# Tuning a minibinder interface against HDHD2

The target was haloacid dehalogenase-like hydrolase domain-containing protein 2 (HDHD2). The site consisted of short strands bearing aromatic residues, the turn between them, and neighboring loops with several charged side chains.

Target sequence: MQEISPTRPKAFLVDMDGTLYFKGEPCPGAIEVINYLRQEKYQLRFLTNTTAKTPKMLHAQMQALGFDIYEDEIFNATYACLQYLRSRPRASCHFMVDDAVKAFFKEIPVDDDAPDFVVVGDYGEGFDFHTLNHAFRLLMNGAELIALQKGLYWFSPDGVFLDCGAFVTLLEAAADKTATVMGKPSETFFKIALESLQRSPSEAVVIGDDITSDIVGAQAMGMRSILVKTGKFKPSQLESPVAEPTWVLNSIAELPNMF

Starting binder, a helical design of 78 residues: MISIDDAVDRILGVFAELEGSGHEERYFALKADNPGRTIAEVFRMLVAEMEEEDQHEMRDRMTPEDLADLMRILDAGR

Predicted complex (target, then binder):
Amino acid sequence: MQEISPTRPKAFLVDMDGTLYFKGEPCPGAIEVINYLRQEKYQLRFLTNTTAKTPKMLHAQMQALGFDIYEDEIFNATYACLQYLRSRPRASCHFMVDDAVKAFFKEIPVDDDAPDFVVVGDYGEGFDFHTLNHAFRLLMNGAELIALQKGLYWFSPDGVFLDCGAFVTLLEAAADKTATVMGKPSETFFKIALESLQRSPSEAVVIGDDITSDIVGAQAMGMRSILVKTGKFKPSQLESPVAEPTWVLNSIAELPNMF
Amino acid sequence: MISIDDAVDRILGVFAELEGSGHEERYFALKADNPGRTIAEVFRMLVAEMEEEDQHEMRDRMTPEDLADLMRILDAGR
């Protein structure tokens, strides 16, 4: 059962793919809703689990589609991780990531022998016994584990391959650690976005098309949430949902009717 | 162990459940446009078009049996 709350939020945390656009095209009314929310003085952050595109690339794509969105409002896993590390001055890292991702973290101190964090992302053939055993020893000596994502495998025309999360799981099991994951539905990911707004969970509403990431994350953080029936929504998601959205809308275009 | 034909049909059914019916229609369009290619080759062409988000959603919903069939399809005829 869904209720309409009279309490007006100060901010929206808005899912990108499936909520604002789908298959490269703006969802109907989405551009106008973003303009409306800005006119009404709401703060906005845009959340995505994609790691294939930087916030700069996503910003350029959204501007080309006609959205009034700023680069520093876009949060993906790498940007969230950078913000997490920035909040911990002098924290040092050992990185298990490809060179492009490592360059994104160039301002972060590197210490391959006694880091505060081991950061794991897509590292491909860089994962071997030597590199994994080294990371294991760092974790046993007190380093914390950060995962940019925890997918176990991926596939392409060339076959099925292990993904970053398989190796993260190996390290978690061996070192008896739990990785901090930089993406939805992780509480840490939503907390980073809220901190950037200087807002409490009660002052923000999450909007998304996926119960298992957007609504689960909102519920875990005590935020109200809106499920939209666009993108990859399926009616079966509502038939015993793992988390309860506060409201359900046919699309983001209906949002001005509520606030 | 089911045939490659049957494995493709089954995996297309899984794709349809996770993303709706668009990938199955796309597979048959590719097959029609590529009459000289095998079923596995056409299926690999479909996978080559999939976006990262679709792959992640598929991954999160596949059973071990689904994964084994997917591996057989992708490796077929090489």
């Amino acid at each position: 059962m869904q209720e309409i709350s009279p309490t007006r939020p100060k901010a929206f945390l808005v899912d990108m793919d499936g909520t604002l656009y789908f298959k490269g095209e703006p969802c109907p009314g989405a551009i106008e809703v973003i303009n409306y929310l800005r006119q009404e003085k709401y703060q906005l952050r845009f959340l995505t689990n994609t790691t294939a595109k930087t916030p700069k690339m996503l910003h350029a794509q959204m501007q080309a589609l006609g959205f009034d969105i700023y680069e520093d409002e876009i949060f993906n896993a790498t940007y969230a991780c950078l913000q997490y590390l920035r909040s911990r001055p002098r924290a040092s890292c050992h990185f298990m990531v490809d060179d492009a991702v490592k360059a994104f973290f160039k301002e972060i101190p590197v210490d391959d022998d006694a880091p505060d964090f081991v950061v794991v992302g897509d590292y491909g053939e860089g994962f071997d016994f030597h590199t994994l055993n080294h990371a294991f020893r760092l974790l046993m000596n007190g380093a914390e584990l950060i995962a940019l994502q925890k997918g176990l495998y991926w596939f392409s025309p060339d076959g099925v391959f292990l993904d970053c999360g398989a190796f993260v799981t190996l390290l978690e099991a061996a070192a008896d650690k739990t990785a901090t994951v930089m993406g939805k539905p992780s509480e840490t990911f939503f907390k980073i976005a809220l901190e950037s707004l200087q807002r409490s969970p009660s002052e923000a509403v999450v909007i998304g098309d996926d119960i298992t990431s957007d609504i689960v994350g909102a519920q875990a953080m005590g935020m109200r949430s809106i499920l939209v029936k666009t993108g990859k929504f399926k009616p079966s998601q509502l038939e015993s949902p793992v988390a309860e959205p506060t409201w359900v809308l046919n699309s983001i275009a209906e949002l001005p009717n509520m606030f | 162990m089911i045939s490659i034909d049957d494995a493709v049909d089954r995996i297309l059914g899984v794709f349809a459940e996770l993303e709706g019916s668009g990938h199955e229609e796309r597979y048959f369009a590719l097959k029609a446009d590529n009459p000289g290619r095998t079923i596995a080759e056409v299926f690999r062409m479909l996978v080559a078009e999939m976006e990262e988000e679709d792959q992640h959603e598929m991954r999160d919903r596949m059973t071990p049996e689904d994964l084994a069939d997917l591996m057989r399809i992708l490796d077929a005829g090489r």

All structures and binding effects here were computed, and none was tested experimentally. Each step mutated the parent sequence, meaning the best design up to that point, and was compared with it.

## 1. M71Q

M71Q was favored by the calculation and entered the parent sequence. On binder helix 5, methionine had rested against target V160, whereas glutamine hydrogen-bonded to its backbone. An amide plausibly suited this exposed piece of strand.

Other shifts may have contributed. Binder F15 reached target F155, binder E19 formed a salt bridge with target K232, and binder R61 no longer sat near the like charge of target K234. Meanwhile, binder R59 lost its hold on target Y153.

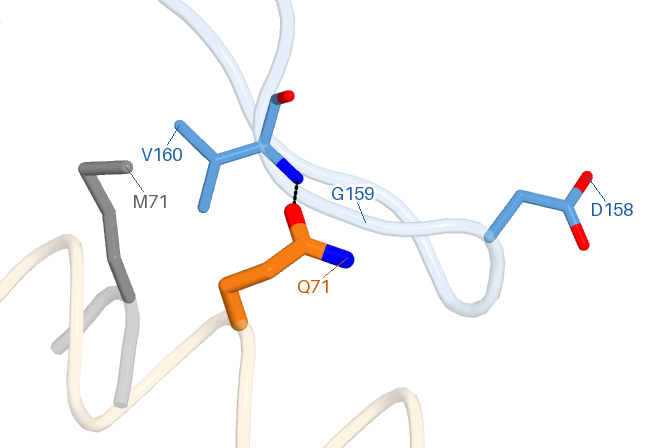
M71Q beside target D158, G159 and V160, with the old side chain in gray, the new one in orange and target residues in blue. Here and below, any dashes link polar atoms that lie close in one sampled model; only those that persist from model to model count as bonds in the text.

## 2. L18W

The calculation strongly disfavored L18W. Leucine on binder helix 1 had only grazed target K234, and the tryptophan variant could not be placed reliably on the target. The bulky ring may have disturbed the binder's own packing, but the contacts offered no explanation.

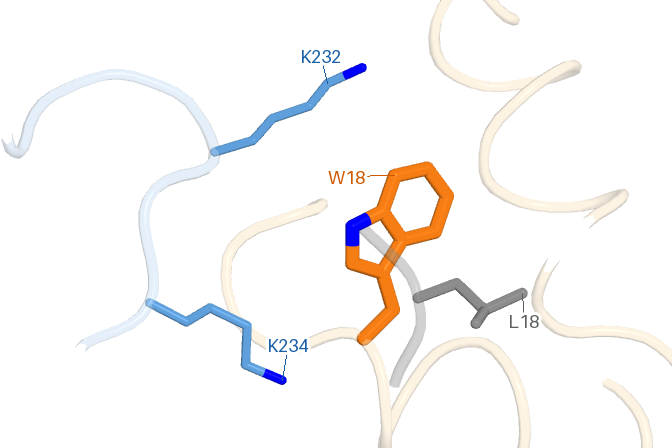
L18W shown with target K232 and K234.

## 3. R44L

R44L made little difference and was not kept. Arginine on binder helix 3 had formed a salt bridge with target D158 and a hydrogen bond to the backbone of target P157. Leucine retained only the packing against that proline, suggesting that the polar links added little, as is common for solvent-exposed pairs.

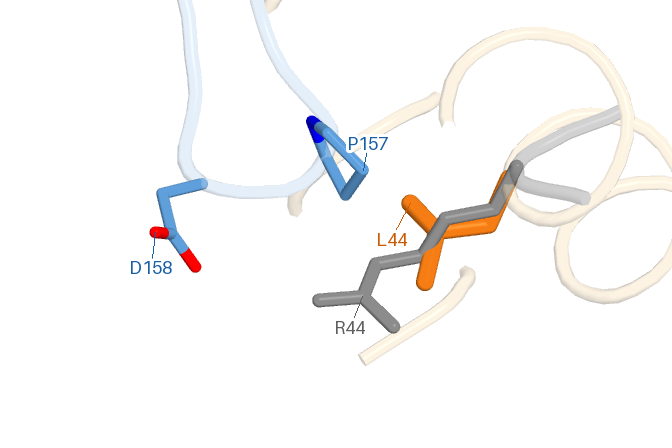
R44L next to target P157 and D158.

## 4. E53L+R61S+L74S

E53L+R61S+L74S was disfavored, so the parent sequence stood. On binder helix 4, L53 removed a negative charge near target D17 and touched target N49, while S61 lost the backbone hydrogen bond that R61 had made to target Y153. On helix 5, S74 replaced leucine's packing against target P157 and G159 with hydrogen bonds to the turn's backbone. The losses may have outweighed the gains, but no single mutation could be blamed.

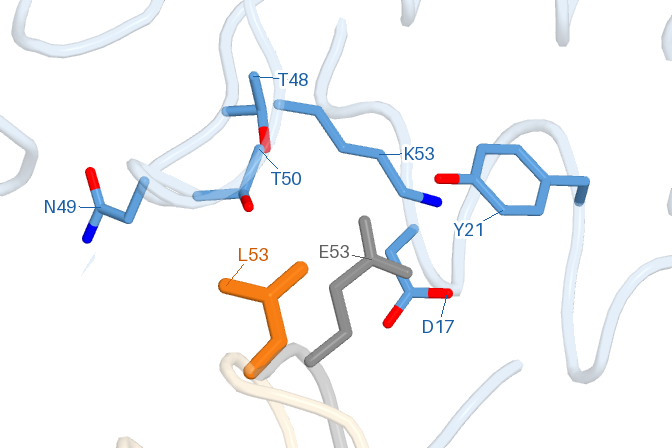
E53L among target D17, N49, T50 and K53.

## 5. V47M

V47M was heavily disfavored and was dropped. Valine on binder helix 3 had nestled against target F155, S156 and P157; with methionine, no dependable model of the complex emerged. A likely reading is that the space fitted a short, branched side chain and left little room for a longer one.

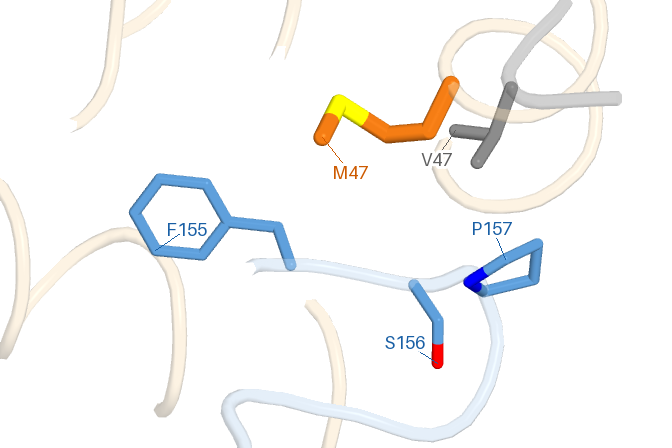
V47M with target F155, S156 and P157.

## 6. R59A

The calculation strongly favored R59A, which was carried forward. In the parent sequence, this arginine on binder helix 4 had merely brushed target Q149, Y153 and D163. Alanine sat directly against the target's aromatic run of Y153, W154 and F155.

Binder H56 also gained packing with target W154 and a hydrogen bond to target D163, although binder R44 and E52 lost polar contacts. Trimming a long, poorly engaged side chain probably let the helix settle closer to the strand.

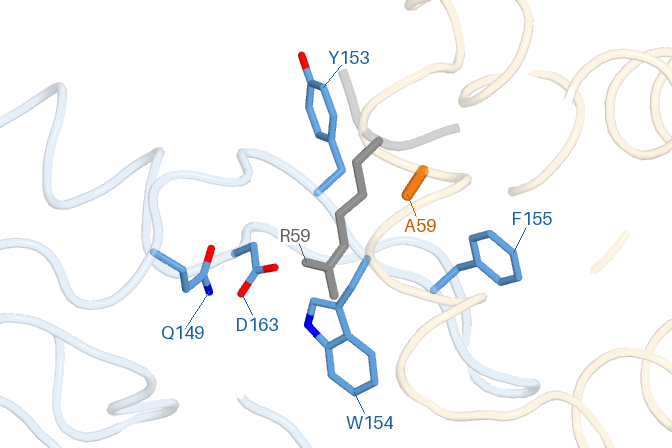
R59A with target Q149, Y153, W154, F155 and D163.

## 7. E53D+M58L+P64I

E53D+M58L+P64I was favored, and all three mutations joined the parent sequence. The shorter binder D53 hydrogen-bonded to target T50 and avoided glutamate's close approach to the like charge of target D17. Binder L58, also on helix 4, preserved methionine's contact with target F155. On helix 5, I64 reached target Y153, where proline had made no lasting contact. Reduced repulsion and extra hydrophobic packing could both have helped, but this step did not separate them.

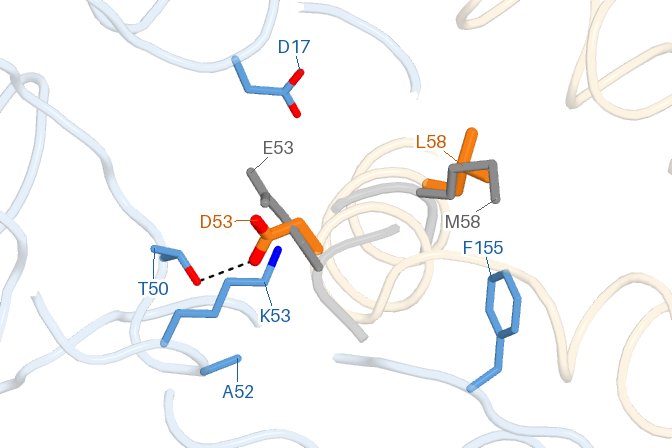
E53D and M58L with target D17, T50, A52, K53 and F155.

## 8. Q55R

Q55R came out about even, and glutamine stayed. On binder helix 4, both residues lay against target F155 and hydrogen-bonded to its backbone. Arginine's aliphatic stem could apparently do the same packing job, with no evident benefit from the added charge.

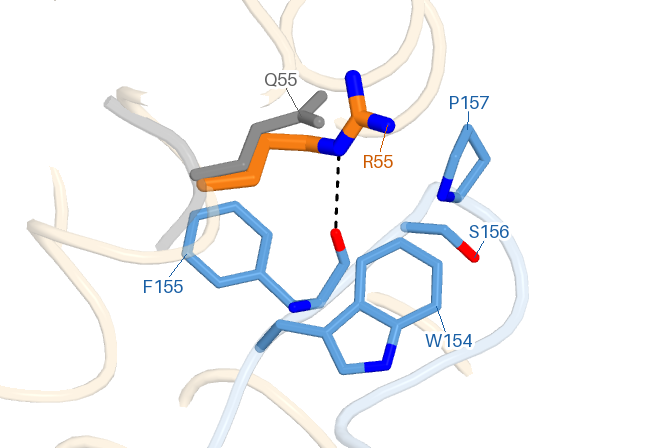
Q55R alongside target W154, F155, S156 and P157.

## 9. R78V

The calculation was indifferent to R78V, which was not adopted. The binder's terminal arginine had paired with target D158 and hydrogen-bonded to the backbone of target P157, while valine made no persistent contact. As in step 3, a salt bridge to this turn appeared dispensable.

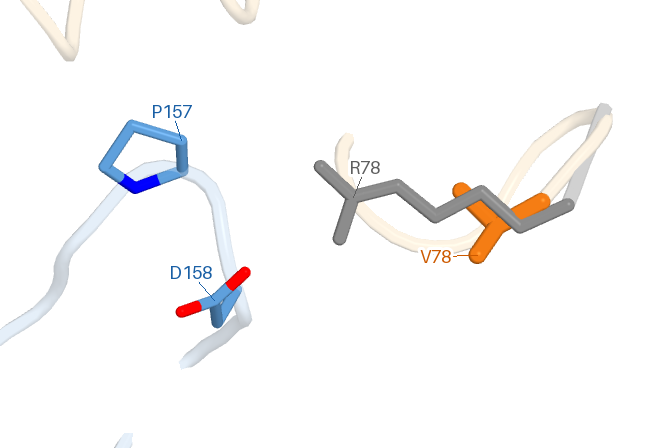
R78V shown with target P157 and D158.

## 10. E52D+L70A+R78Y

E52D+L70A+R78Y was disfavored by a wide margin. In the parent sequence, binder E52 had touched target A52, binder L70 on helix 5 had covered target F155 and V160, and binder R78 had engaged the turn. The variant gave no trustworthy binding arrangement. Shrinking L70 was a reasonable suspect, since alanine would leave hydrophobic surface uncovered, but none of these mutations was tried alone.

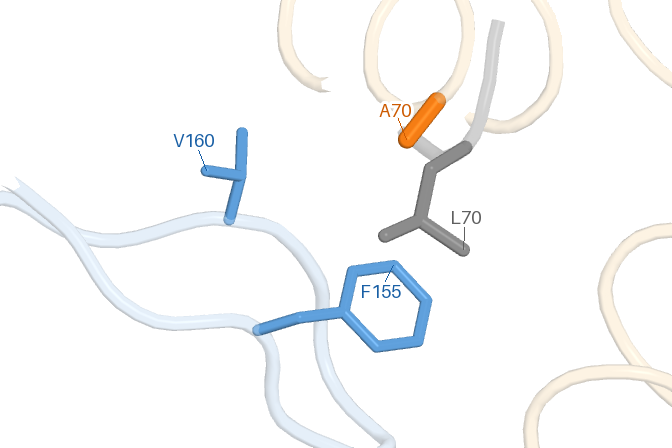
L70A with target F155 and V160.

## 11. D60Y

The calculation disfavored D60Y. Aspartate on binder helix 4 had touched target G151 and hydrogen-bonded to the backbone of target L152 and Y153. Tyrosine kept only the glycine contact, and the bridge from binder E19 to target K232 also disappeared. A compact hydrogen-bond acceptor seemed worth having here, even beside the negative charge of target D163.

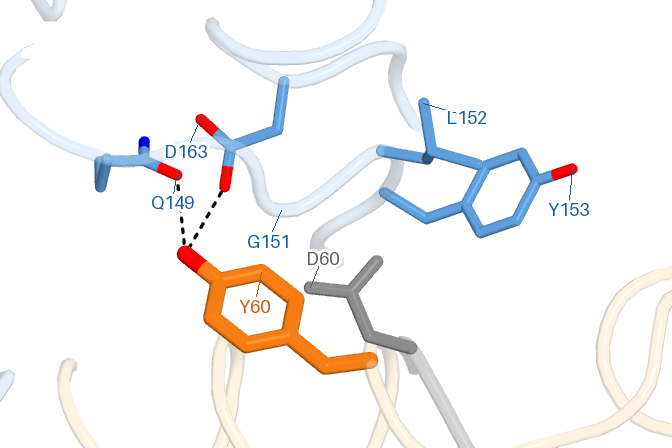
D60Y near target G151, L152, Y153 and D163.

## 12. E52L+D53Y+D60I

E52L+D53Y+D60I was strongly disfavored and was set aside. Binder L52 added contact with target W154, but binder Y53 traded the hydrogen bond to target T50 for packing against target D17, and binder I60 made no stable contact. The backbone pairing of binder Q55 with target F155 was lost, as was the bridge from binder E19 to target K232. Greasier side chains apparently could not replace helix 4's polar network, though their individual costs remained unresolved.

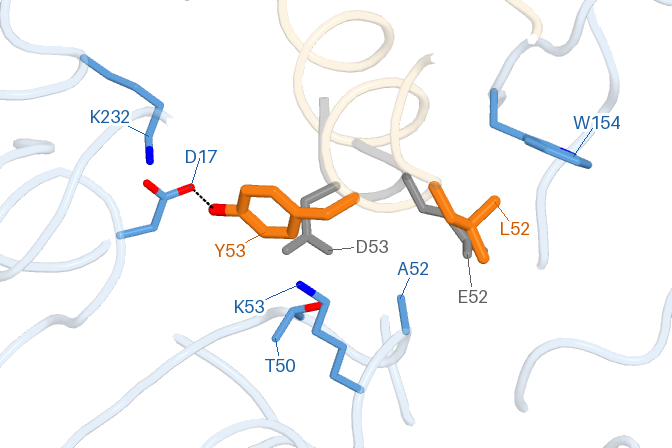
D53Y and E52L with target D17, T50, A52 and W154.

## 13. H56D

H56D was disfavored, leaving histidine in place on binder helix 4. Histidine had leaned on target W154 and hydrogen-bonded to target D163. Aspartate lost both interactions and put a negative charge beside that same acidic residue, so repulsion and lost packing probably both counted against it.

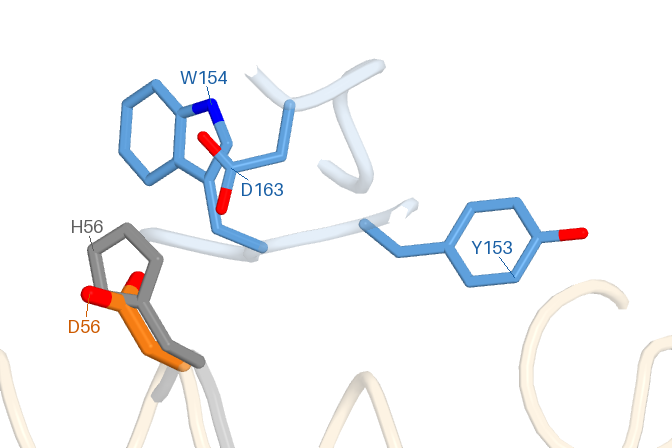
H56D beside target Y153, W154 and D163.

## 14. I39R+M45L+Q55R

I39R+M45L+Q55R left the prediction essentially unchanged and was not kept. Positions 39 and 45 on binder helix 3 had no sustained contact with the target before or after. Binder R55 again maintained packing and a hydrogen bond with target F155, consistent with step 8.

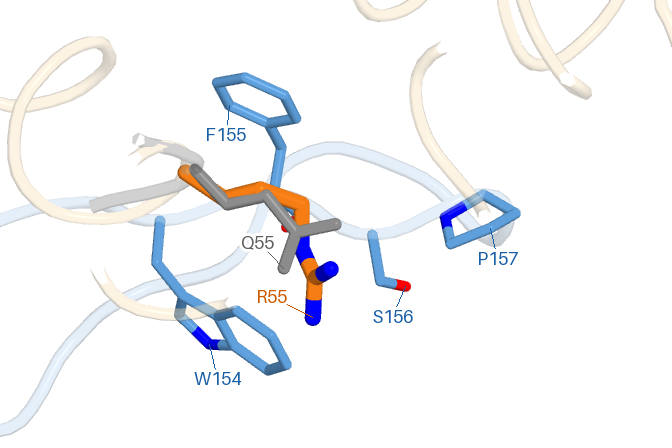
Q55R with target W154, F155, S156 and P157.

## 15. E19D

E19D was neither favored nor disfavored, so the parent sequence was retained. From a binder loop, glutamate had packed and formed a salt bridge with target K232. Aspartate paired with target K23 instead, and one lysine partner may have compensated for the other.

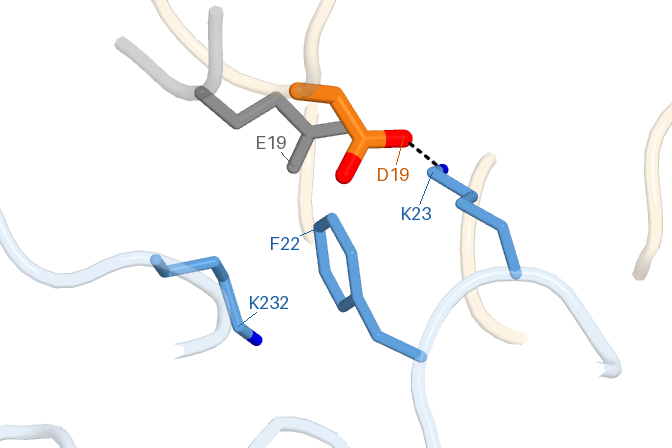
E19D with target F22, K23 and K232.

## The resulting design and what the target wanted

The best design came from step 7 and carried E53D+M58L+R59A+P64I+M71Q. The calculation strongly favored it over the start and modeled its interface with confidence.

Final sequence: MISIDDAVDRILGVFAELEGSGHEERYFALKADNPGRTIAEVFRMLVAEMEEDDQHELADRMTIEDLADLQRILDAGR

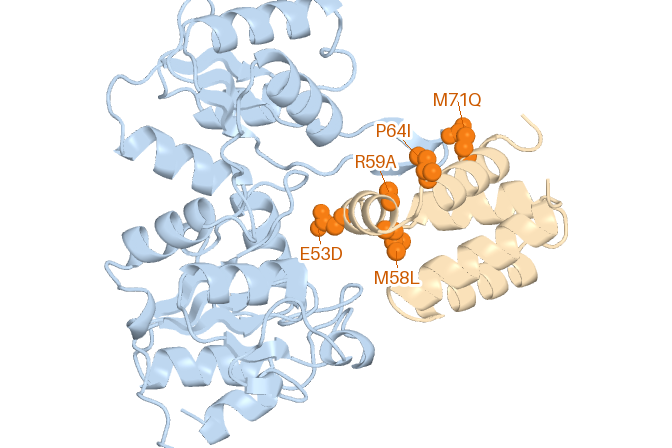
The whole final complex, with the target in pale blue, the binder in pale orange and side chains that differ from the start as orange spheres.

The predictions favored close hydrophobic packing around target Y153, W154, F155 and V160. On the binder, that meant a small residue at 59 and a compact one at 47, accompanied by F15, L58, I64, L67 and L70.

Around that core, they favored well-placed polar groups: binder D60 and Q71 against the target backbone, and binder H56 at target W154 and D163. Binder D53 at target T50 fitted this pattern, though it was only assessed in combination. Acidic binder residues 19, 54 and 57 paired with target K232, while binder positions 19, 44, 55 and 78 each tolerated the single mutation tried.

The predictions argued against extra bulk at binder 18, 47 or 59, an acid at 56, and large hydrophobic residues at 60. Combinations that shrank binder L70 or L74 were also disfavored.